Researcher: The target is a bacterial HTH arsR-type domain-containing protein. What site does the minibinder cover?

Target sequence: MMILADRLMTAAHLDRLRILGLCAHADLTVSELAEILDLRRERVARHVRMLARADFLCGNGQRPLSSYHLNAGGKDGGLVQFLVDLLPHDDGCHKRDLERLEAVQDAWSKGTAA

Starting binder: SAKRFAKKILKKVGKVSEEEYEKMVKKQKEEYEKWVEEYEDDDEEEAEENLMLFIALYYSYYVKEKKNQ

Predicted complex (target, then binder):
């Protein structure tokens, strides 16, 4: 487990904070995150590995096809919850990410490619 | 941007002694720059913005922990 400063250095990246904000609302794979954030899959995979190593995310499943959700329900969820509560939920960046999440989920339920 | 978000965080934390803020920046800047070289591929502008964000997050958490003492 990383020390506090390393965990906060991990969180100090706008794209990694966007991932945390999305994973607070849904279990998402790297591919789904990449689509929503409009980032290359390999960049998102690296961010997710960094966040998981810092104990901000939990992977569900096996191998590289895991879905990820926020590690807020564990004993060490206080820092994670602090970060999520600090996110500017009314700021355009994070608000747009949540709107994209809804659109992607809606497209999947209707069977159309996004 | 990371810079804009960092400013919003610092504004929400409220009035903090400029001396404590400067001490924290000096302490953490060298460690952050070492971390960035190892883990990030940011250009100078991005690195500076993310440093601001790191300091804002660290300082905000520090203030929260002092209130919980």
């Amino acid at each position: 487990m990383m020390i506090l400063a390393d965990r906060l250095m991990t969180a100090a990246h706008l794209d990694r904070l966007r991932i945390l904000g999305l994973c607070a609302h849904a279990d998402l794979t790297v591919s789904e995150l990449a689509e929503i954030l409009d980032l290359r899959r390999e960049r998102v995979a690296r961010h997710v590995r960094m966040l998981a190593r810092a104990d901000f995310l939990c992977g569900n499943g096996q191998r590289p096809l895991s879905s990820y959700h926020l590690n807020a329900g564990g004993k060490d969820g206080g820092l994670v919850q602090f970060l999520v509560d600090l996110l500017p939920h009314d700021d355009g960046c994070h608000k747009r990410d949540l709107e994209r999440l809804e659109a992607v989920q809606d497209a999947w339920s209707k069977g159309t490619a996004a | 941007s990371a810079k804009r978000f960092a400013k919003k965080i610092l504004k929400k934390v409220g009035k903090v002694s400029e001396e404590e803020y400067e001490k924290m920046v000096k302490k953490q800047k060298e460690e952050y720059e070492k971390w960035v070289e190892e883990y990030e591929d940011d250009d100078e502008e991005e690195a500076e913005e993310n440093l601001m964000l790191f300091i804002a997050l660290y300082y905000s958490y520090y203030v929260k922990e002092k209130k919980n003492q």

Modeller: Its three helices lie against a largely helical, hydrophobic surface, bordered by arginines and an acidic loop. All structures and changes in binding here are computed, with no measurement to confirm them.

Researcher: The first trial changes binder phenylalanine 5 to tryptophan. In helix 1, Phe5 touches target Leu17, Leu86, Leu87 and Pro88. What happens?

Modeller: Predicted affinity rises, and the swap is kept. Trp5 contacts target Leu14, Leu17, Arg18, Leu87, Pro88, Cys93 and His94, and both touches and hydrogen-bonds to Asp91. The larger ring probably fills this space better while supplying a donor that phenylalanine lacks.

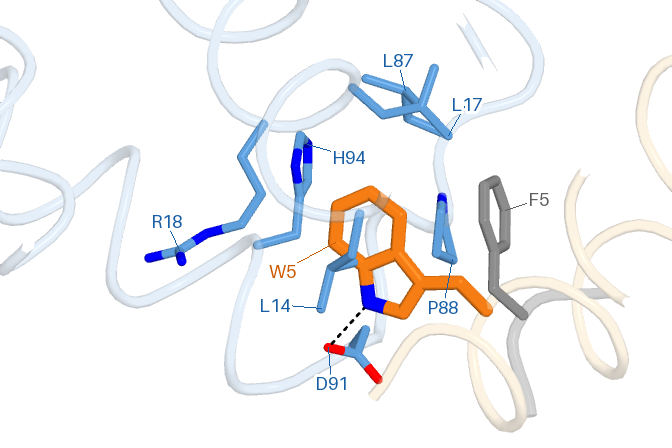
Phenylalanine 5 (gray) to tryptophan (orange), with target Leu14, Leu17, Arg18, Leu87, Pro88, Asp91 and His94 in blue. Only one of the repeated predictions is pictured each time, with dashes for its possible hydrogen bonds; the description keeps to bonds found in a majority of the models.

Researcher: What about serine 1 to leucine with lysine 8 to isoleucine? Ser1 grazes target Leu14, while Lys8 meets target Pro88 and forms salt bridges with Asp90 and Asp91.

Modeller: The pair ranks worse than the best design so far. Leu1 rests on target Leu14 and Ile8 keeps Pro88, but both salt bridges go. Losing charge beside the acidic loop may be the cost, though neither swap is isolated.

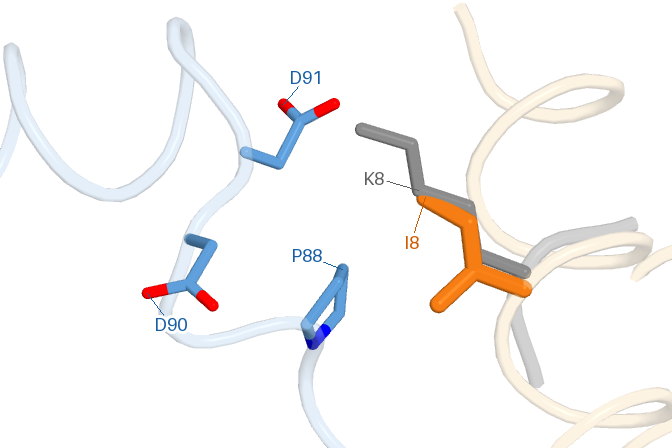
Lysine 8 to isoleucine, with target Pro88, Asp90 and Asp91.

Researcher: In helix 3, Tyr61 lies against target Leu4, Leu79 and Phe82. How does tyrosine 61 to glutamate fare?

Modeller: It is predicted to be tolerated, but is not carried forward. Glu61 still reaches target Leu4 and Phe82, suggesting that the ring is dispensable.

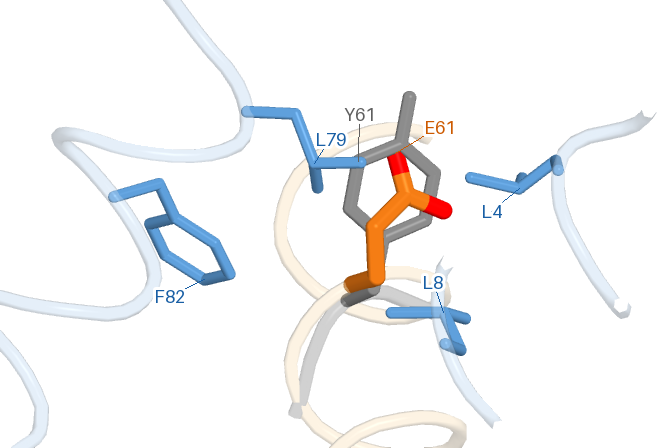
Tyrosine 61 to glutamate, with target Leu4, Leu8, Leu79 and Phe82.

Researcher: And tyrosine 32 to phenylalanine with serine 60 to alanine? Tyr32, in helix 2, touches target Met9 and hydrogen-bonds to the Ala12 backbone. Ser60, in helix 3, touches target Leu86.

Modeller: Predicted affinity is about the same, and neither is kept. Phe32 contacts target Met9 and Ala12, and Ala60 contacts target Phe82 and Leu86. Neither hydroxyl appears essential.

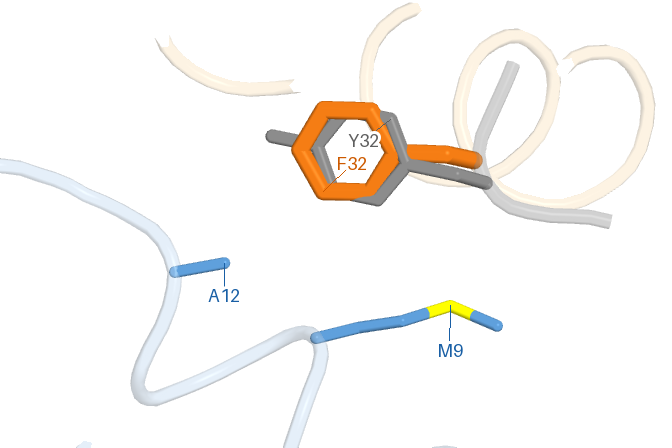
Tyrosine 32 to phenylalanine, with target Met9 and Ala12.

Researcher: Trp35, in helix 2, covers target Met9, Thr10 and Met50. What does tryptophan 35 to phenylalanine do?

Modeller: It ranks about level, so Trp35 stays. Phe35 covers the same residues, so a smaller aromatic ring seems sufficient.

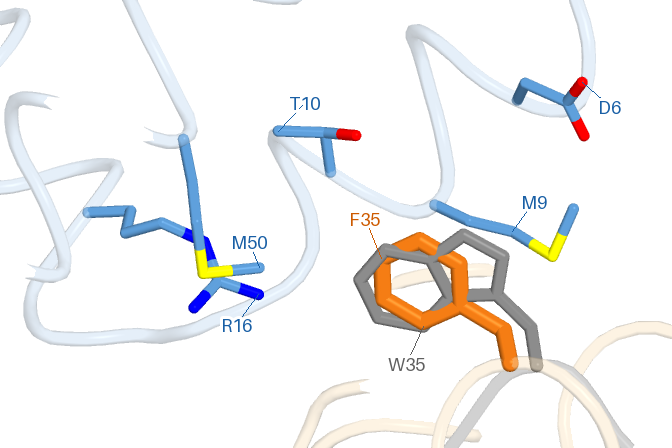
Tryptophan 35 to phenylalanine, with target Asp6, Met9, Thr10, Arg16 and Met50.

Researcher: Take tyrosine 32 to valine with lysine 64 to glutamate. Tyr32 meets target Met9 and Ala12, and Lys64, in helix 3, leans on target Phe82.

Modeller: That design is predicted to bind far more weakly. Glu64 still touches target Phe82, but Val32 has no stable contact, and binder Trp35, Tyr39 and Glu40 lose their links to target Thr10, Arg46 and Arg16, respectively. Removing the ring may unsettle helix 2, although the charge reversal could contribute.

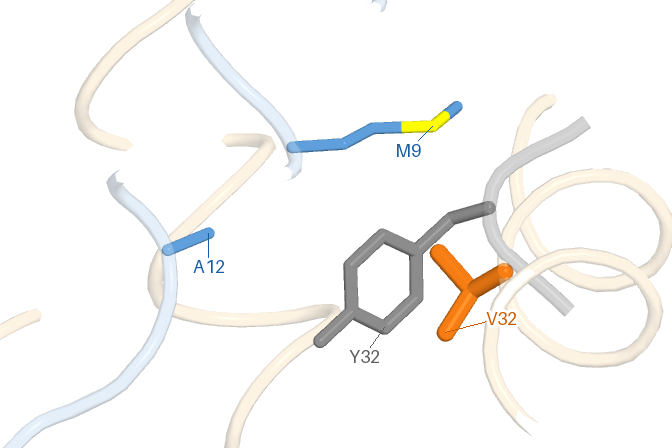
Tyrosine 32 to valine, with target Met9 and Ala12.

Researcher: What of serine 1 to phenylalanine with alanine 2 to phenylalanine? Both original residues only brush target Leu14.

Modeller: Predicted affinity falls. Both rings settle on target Leu14, but binder Trp5 loses target Cys93, Tyr32 its bond to target Ala12, and Leu57 its contact with target Leu17. Bulk at the binder's tip may shift its seating.

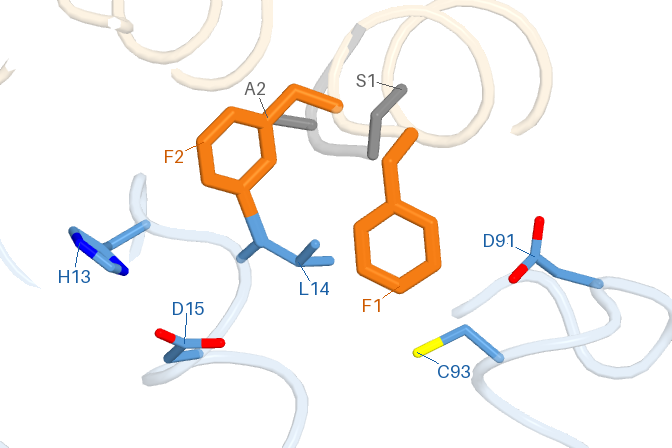
Serine 1 and alanine 2 to phenylalanine, with target His13, Leu14, Asp15, Asp91 and Cys93.

Researcher: And tryptophan 35 to glycine, at the position covering target Met9, Thr10 and Met50?

Modeller: The swap is predicted to be damaging. Gly35 hardly reaches target Met9, and although binder Tyr39 picks up Met9 and Met50, binder Glu40 loses its salt bridge to target Arg16. Glycine probably leaves the patch poorly covered and may loosen the helix.

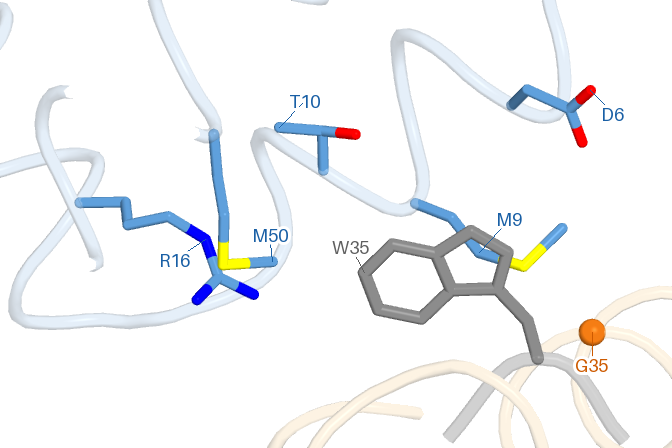
Tryptophan 35 to glycine, with target Asp6, Met9, Thr10, Arg16 and Met50.

Researcher: How about tryptophan 5 to isoleucine with isoleucine 9 to proline? Trp5 spans from target Leu14 across to His94, and Ile9, a turn along helix 1, touches target Leu86.

Modeller: This ranks worse. Ile5 retains only target Pro88, Pro9 makes no lasting contact, and binder Lys8 loses both salt bridges. The smaller side chain and proline's tendency to break helices are both plausible causes.

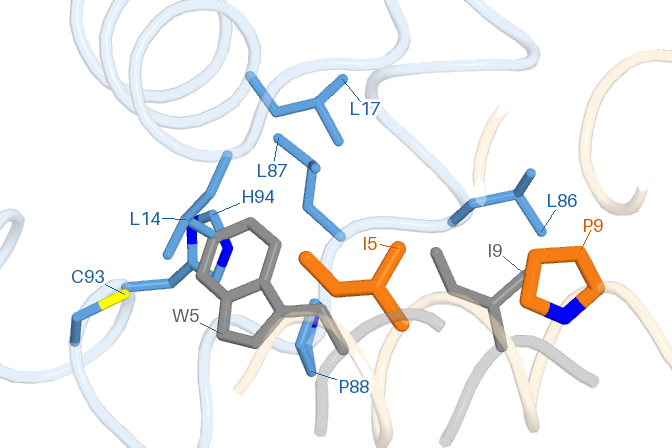
Tryptophan 5 to isoleucine and isoleucine 9 to proline, with target Leu14, Leu17, Leu86, Leu87, Pro88, Cys93 and His94.

Researcher: Consider tyrosine 39 to phenylalanine with aspartate 42 to leucine. In helix 2, the Tyr39 backbone hydrogen-bonds to target Arg46. Asp42, in the following loop, skims target His13.

Modeller: The pair is predicted to be advantageous, and both swaps join the best design so far. Phe39 only grazes target Arg46 and Met50, and Leu42 still skims target His13. The contacts do not explain the gain.

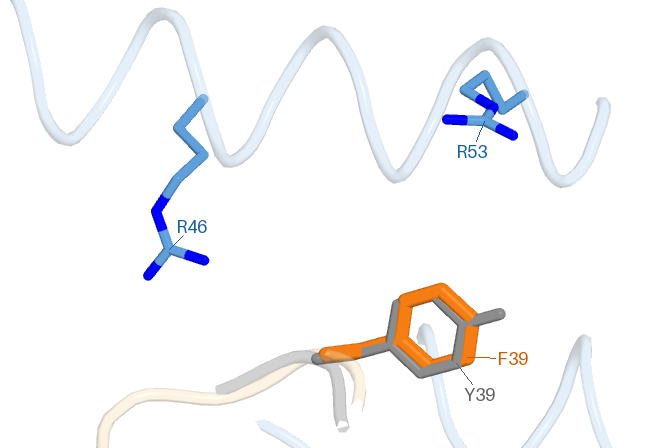
Tyrosine 39 to phenylalanine, with target Arg46 and Arg53.

Researcher: What about leucine 53 to isoleucine with tyrosine 61 to arginine, both in helix 3? Leu53 touches target Ala12, His13 and Leu17, and Tyr61 touches target Leu4, Leu79 and Phe82.

Modeller: Predicted affinity is lower. Ile53 trades target His13 for Leu14, and Arg61 keeps only target Phe82. Since glutamate is tolerated at 61, losing that ring seems an insufficient explanation. Isoleucine's branching near the backbone or arginine's positive charge may fit poorly.

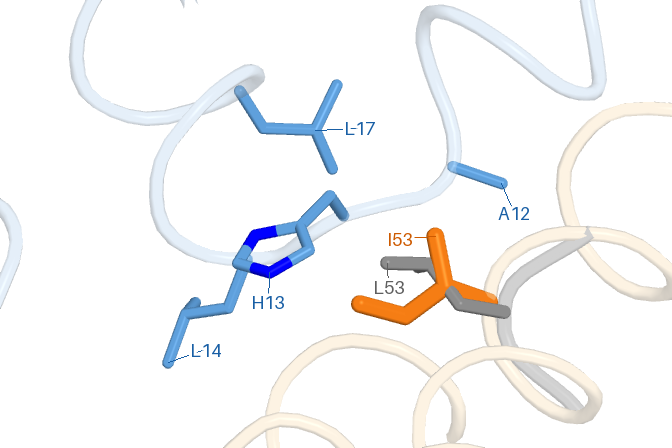
Leucine 53 to isoleucine, with target Ala12, His13, Leu14 and Leu17.

Researcher: Trp35 still sits on target Met9, Thr10 and Met50. What happens with tryptophan 35 to glutamate?

Modeller: The design is predicted to bind more weakly. Glu35 keeps target Met9 but brings a negative charge near target Asp6. Together with the phenylalanine and glycine results, this suggests a need for hydrophobic bulk.

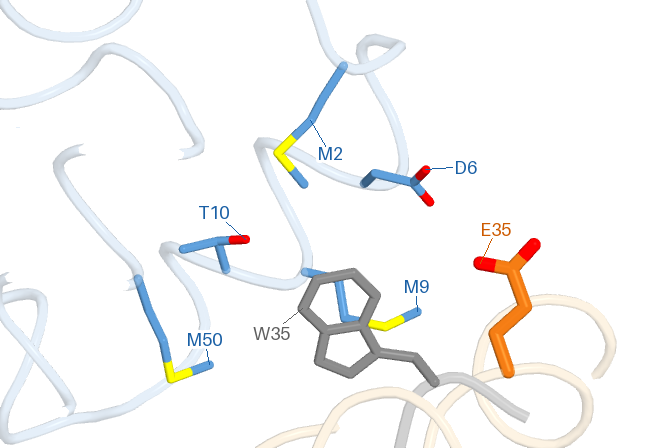
Tryptophan 35 to glutamate, with target Met2, Asp6, Met9, Thr10 and Met50.

Researcher: And phenylalanine 39 to tyrosine with glutamate 40 to aspartate? Phe39 brushes target Arg46 and Met50, while Glu40, in the loop, pairs with target Arg16.

Modeller: That ranks worse. Yet Tyr39 makes the backbone hydrogen bond to target Arg46, and Asp40 forms salt bridges with target Arg16 and Arg46. These contacts leave the decline unexplained.

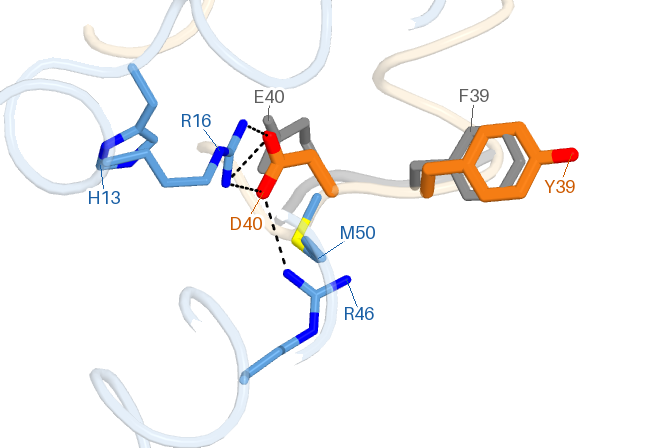
Phenylalanine 39 to tyrosine and glutamate 40 to aspartate, with target His13, Arg16, Arg46 and Met50.

Researcher: Suppose glutamate 40 to aspartate comes with leucine 53 to tyrosine. Glu40 pairs with target Arg16, and Leu53 lies on target Ala12, His13 and Leu17.

Modeller: Predicted affinity falls sharply. Asp40 again bridges both arginines, and Tyr53 contacts target Ala12, Leu14 and Leu17. Binder Trp5 loses target Leu14 and Arg18, and binder Arg4 its salt bridge to target Asp91. Tyrosine may crowd Trp5, though the aspartate could share the blame.

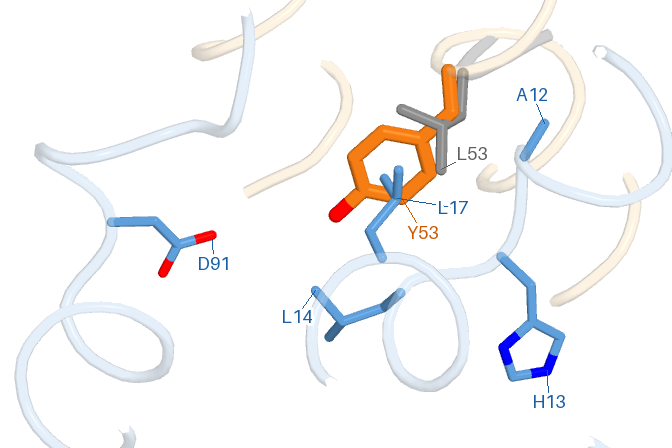
Leucine 53 to tyrosine, with target Ala12, His13, Leu14, Leu17 and Asp91.

Researcher: What of tryptophan 5 to tyrosine with isoleucine 9 to lysine? Trp5 lies between target Leu17 and the acidic loop, and Ile9 on target Leu86.

Modeller: The pair is predicted to be very damaging. Both new residues hydrogen-bond to the target's Leu86 backbone, but Tyr5 keeps only Pro88 of tryptophan's partners, and binder Arg4 and Lys8 lose their bridges to target Asp91. The new bonds probably cannot replace tryptophan's broad fit, though lysine may also hurt.

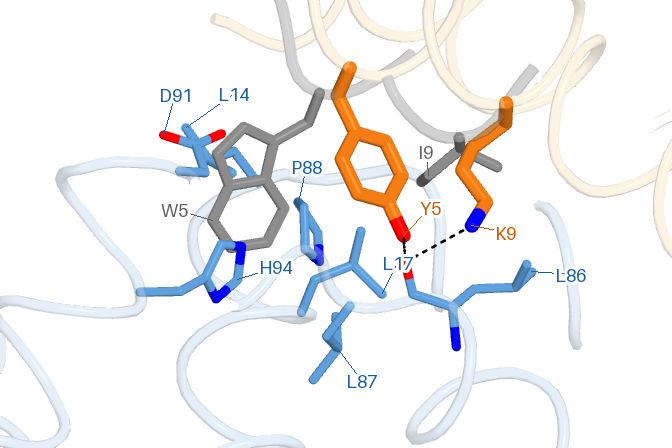
Tryptophan 5 to tyrosine and isoleucine 9 to lysine, with target Leu14, Leu17, Leu86, Leu87, Pro88, Asp91 and His94.

Researcher: In helix 1, Arg4 forms a salt bridge with target Asp91. How does arginine 4 to methionine fare?

Modeller: Predicted affinity is essentially unchanged, and Arg4 stays. Met4 has no consistent target contact, so that salt bridge appears optional.

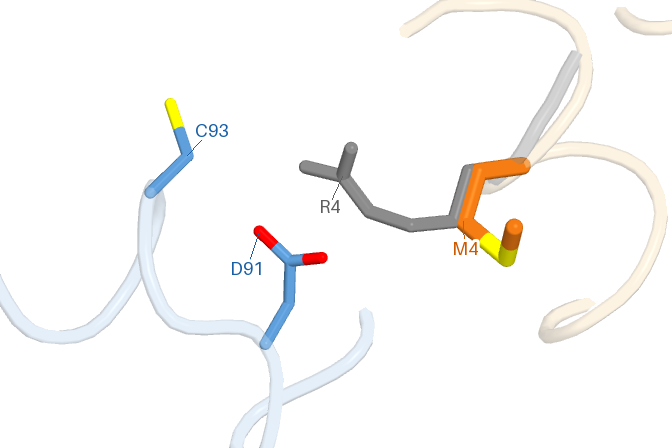
Arginine 4 to methionine, with target Asp91 and Cys93.

Researcher: And serine 17 to aspartate with glutamine 28 to phenylalanine? Ser17, in a loop, has no regular partner on the target, and Gln28, in helix 2, just reaches target Ala5.

Modeller: This design is predicted to bind more tightly, and both swaps are kept. Asp17 remains without a partner, while Phe28 rests on target Ala5 and binder Tyr58 gains target Leu4. Added hydrophobic contact may outweigh binder Glu31 now lying near target Asp6, but neither swap can be credited alone.

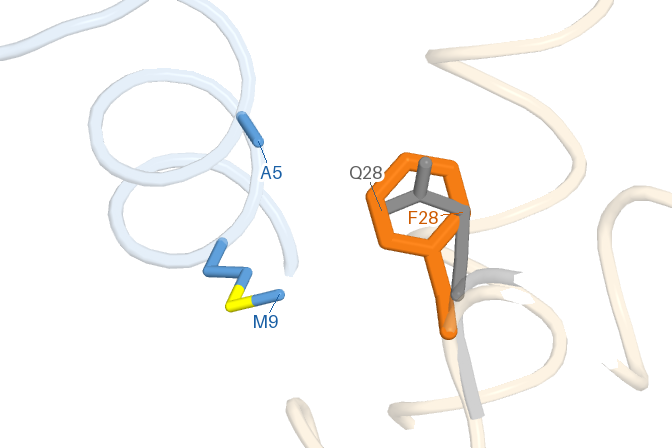
Glutamine 28 to phenylalanine, with target Ala5 and Met9.

Researcher: Leu57, in helix 3, touches target Ala11, Ala12 and Leu83. What does leucine 57 to tyrosine do?

Modeller: It ranks about the same and is not kept. Tyr57 contacts target Leu17, Leu83 and Leu86 and hydrogen-bonds to the Leu83 backbone. Binder Phe28 and Tyr58 both lose target Ala5, which may offset those gains.

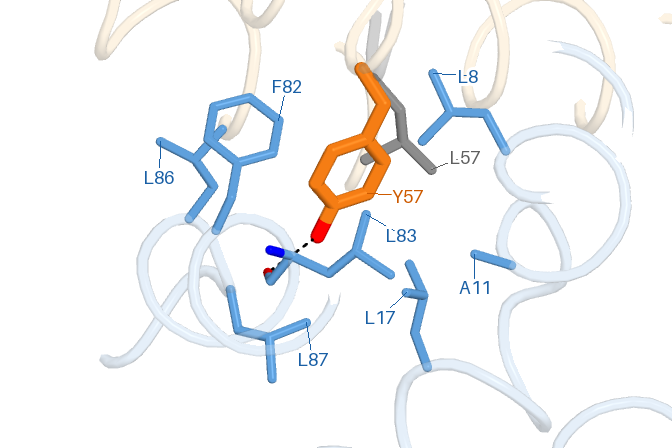
Leucine 57 to tyrosine, with target Leu8, Ala11, Leu17, Phe82, Leu83, Leu86 and Leu87.

Researcher: Which design ranks highest overall?

Modeller: The one carrying Trp5, Asp17, Phe28, Phe39 and Leu42. It ranks far better than the start, and its interface is predicted with confidence.

Its sequence: SAKRWAKKILKKVGKVDEEEYEKMVKKFKEEYEKWVEEFEDLDEEEAEENLMLFIALYYSYYVKEKKNQ

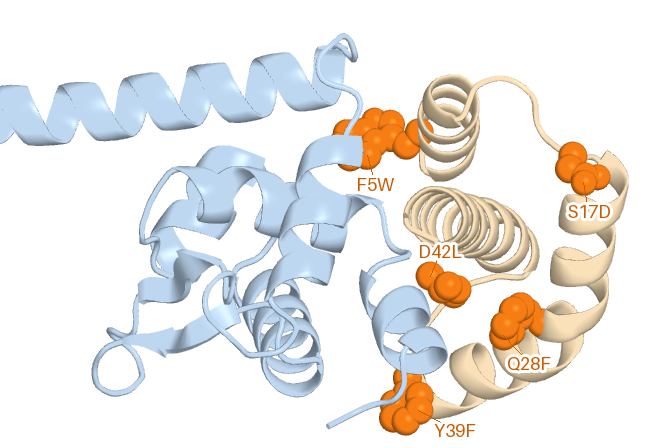
The whole complex, with the target pale blue, the binder pale orange and side chains that differ from the start as orange spheres.

Researcher: So what does this target want from a binder?

Modeller: In helix 1, the predictions favor tryptophan at 5, between target Leu17 and the acidic loop, probably supported by a positive Lys8 and a hydrophobic Ile9. In helix 2, they favor aromatic rings over target Met9, at 35 and probably 32. Phe28 with Asp17, and Phe39 with Leu42, are favored as pairs. Helix 3 lays Leu53, Phe54, Leu57 and Tyr58 across the hydrophobic surface, and there is some latitude at binder positions 4, 57, 60 and 61.

The predictions disfavor glycine or glutamate at 35. Paired swaps also argue, less directly, against shrinking 5 or 32, adding bulk at the binder's tip, putting proline or lysine at 9, and replacing Glu40 or Leu53. Extra hydrogen bonds and salt bridges do not reliably raise predicted affinity, so preserving the hydrophobic fit comes first.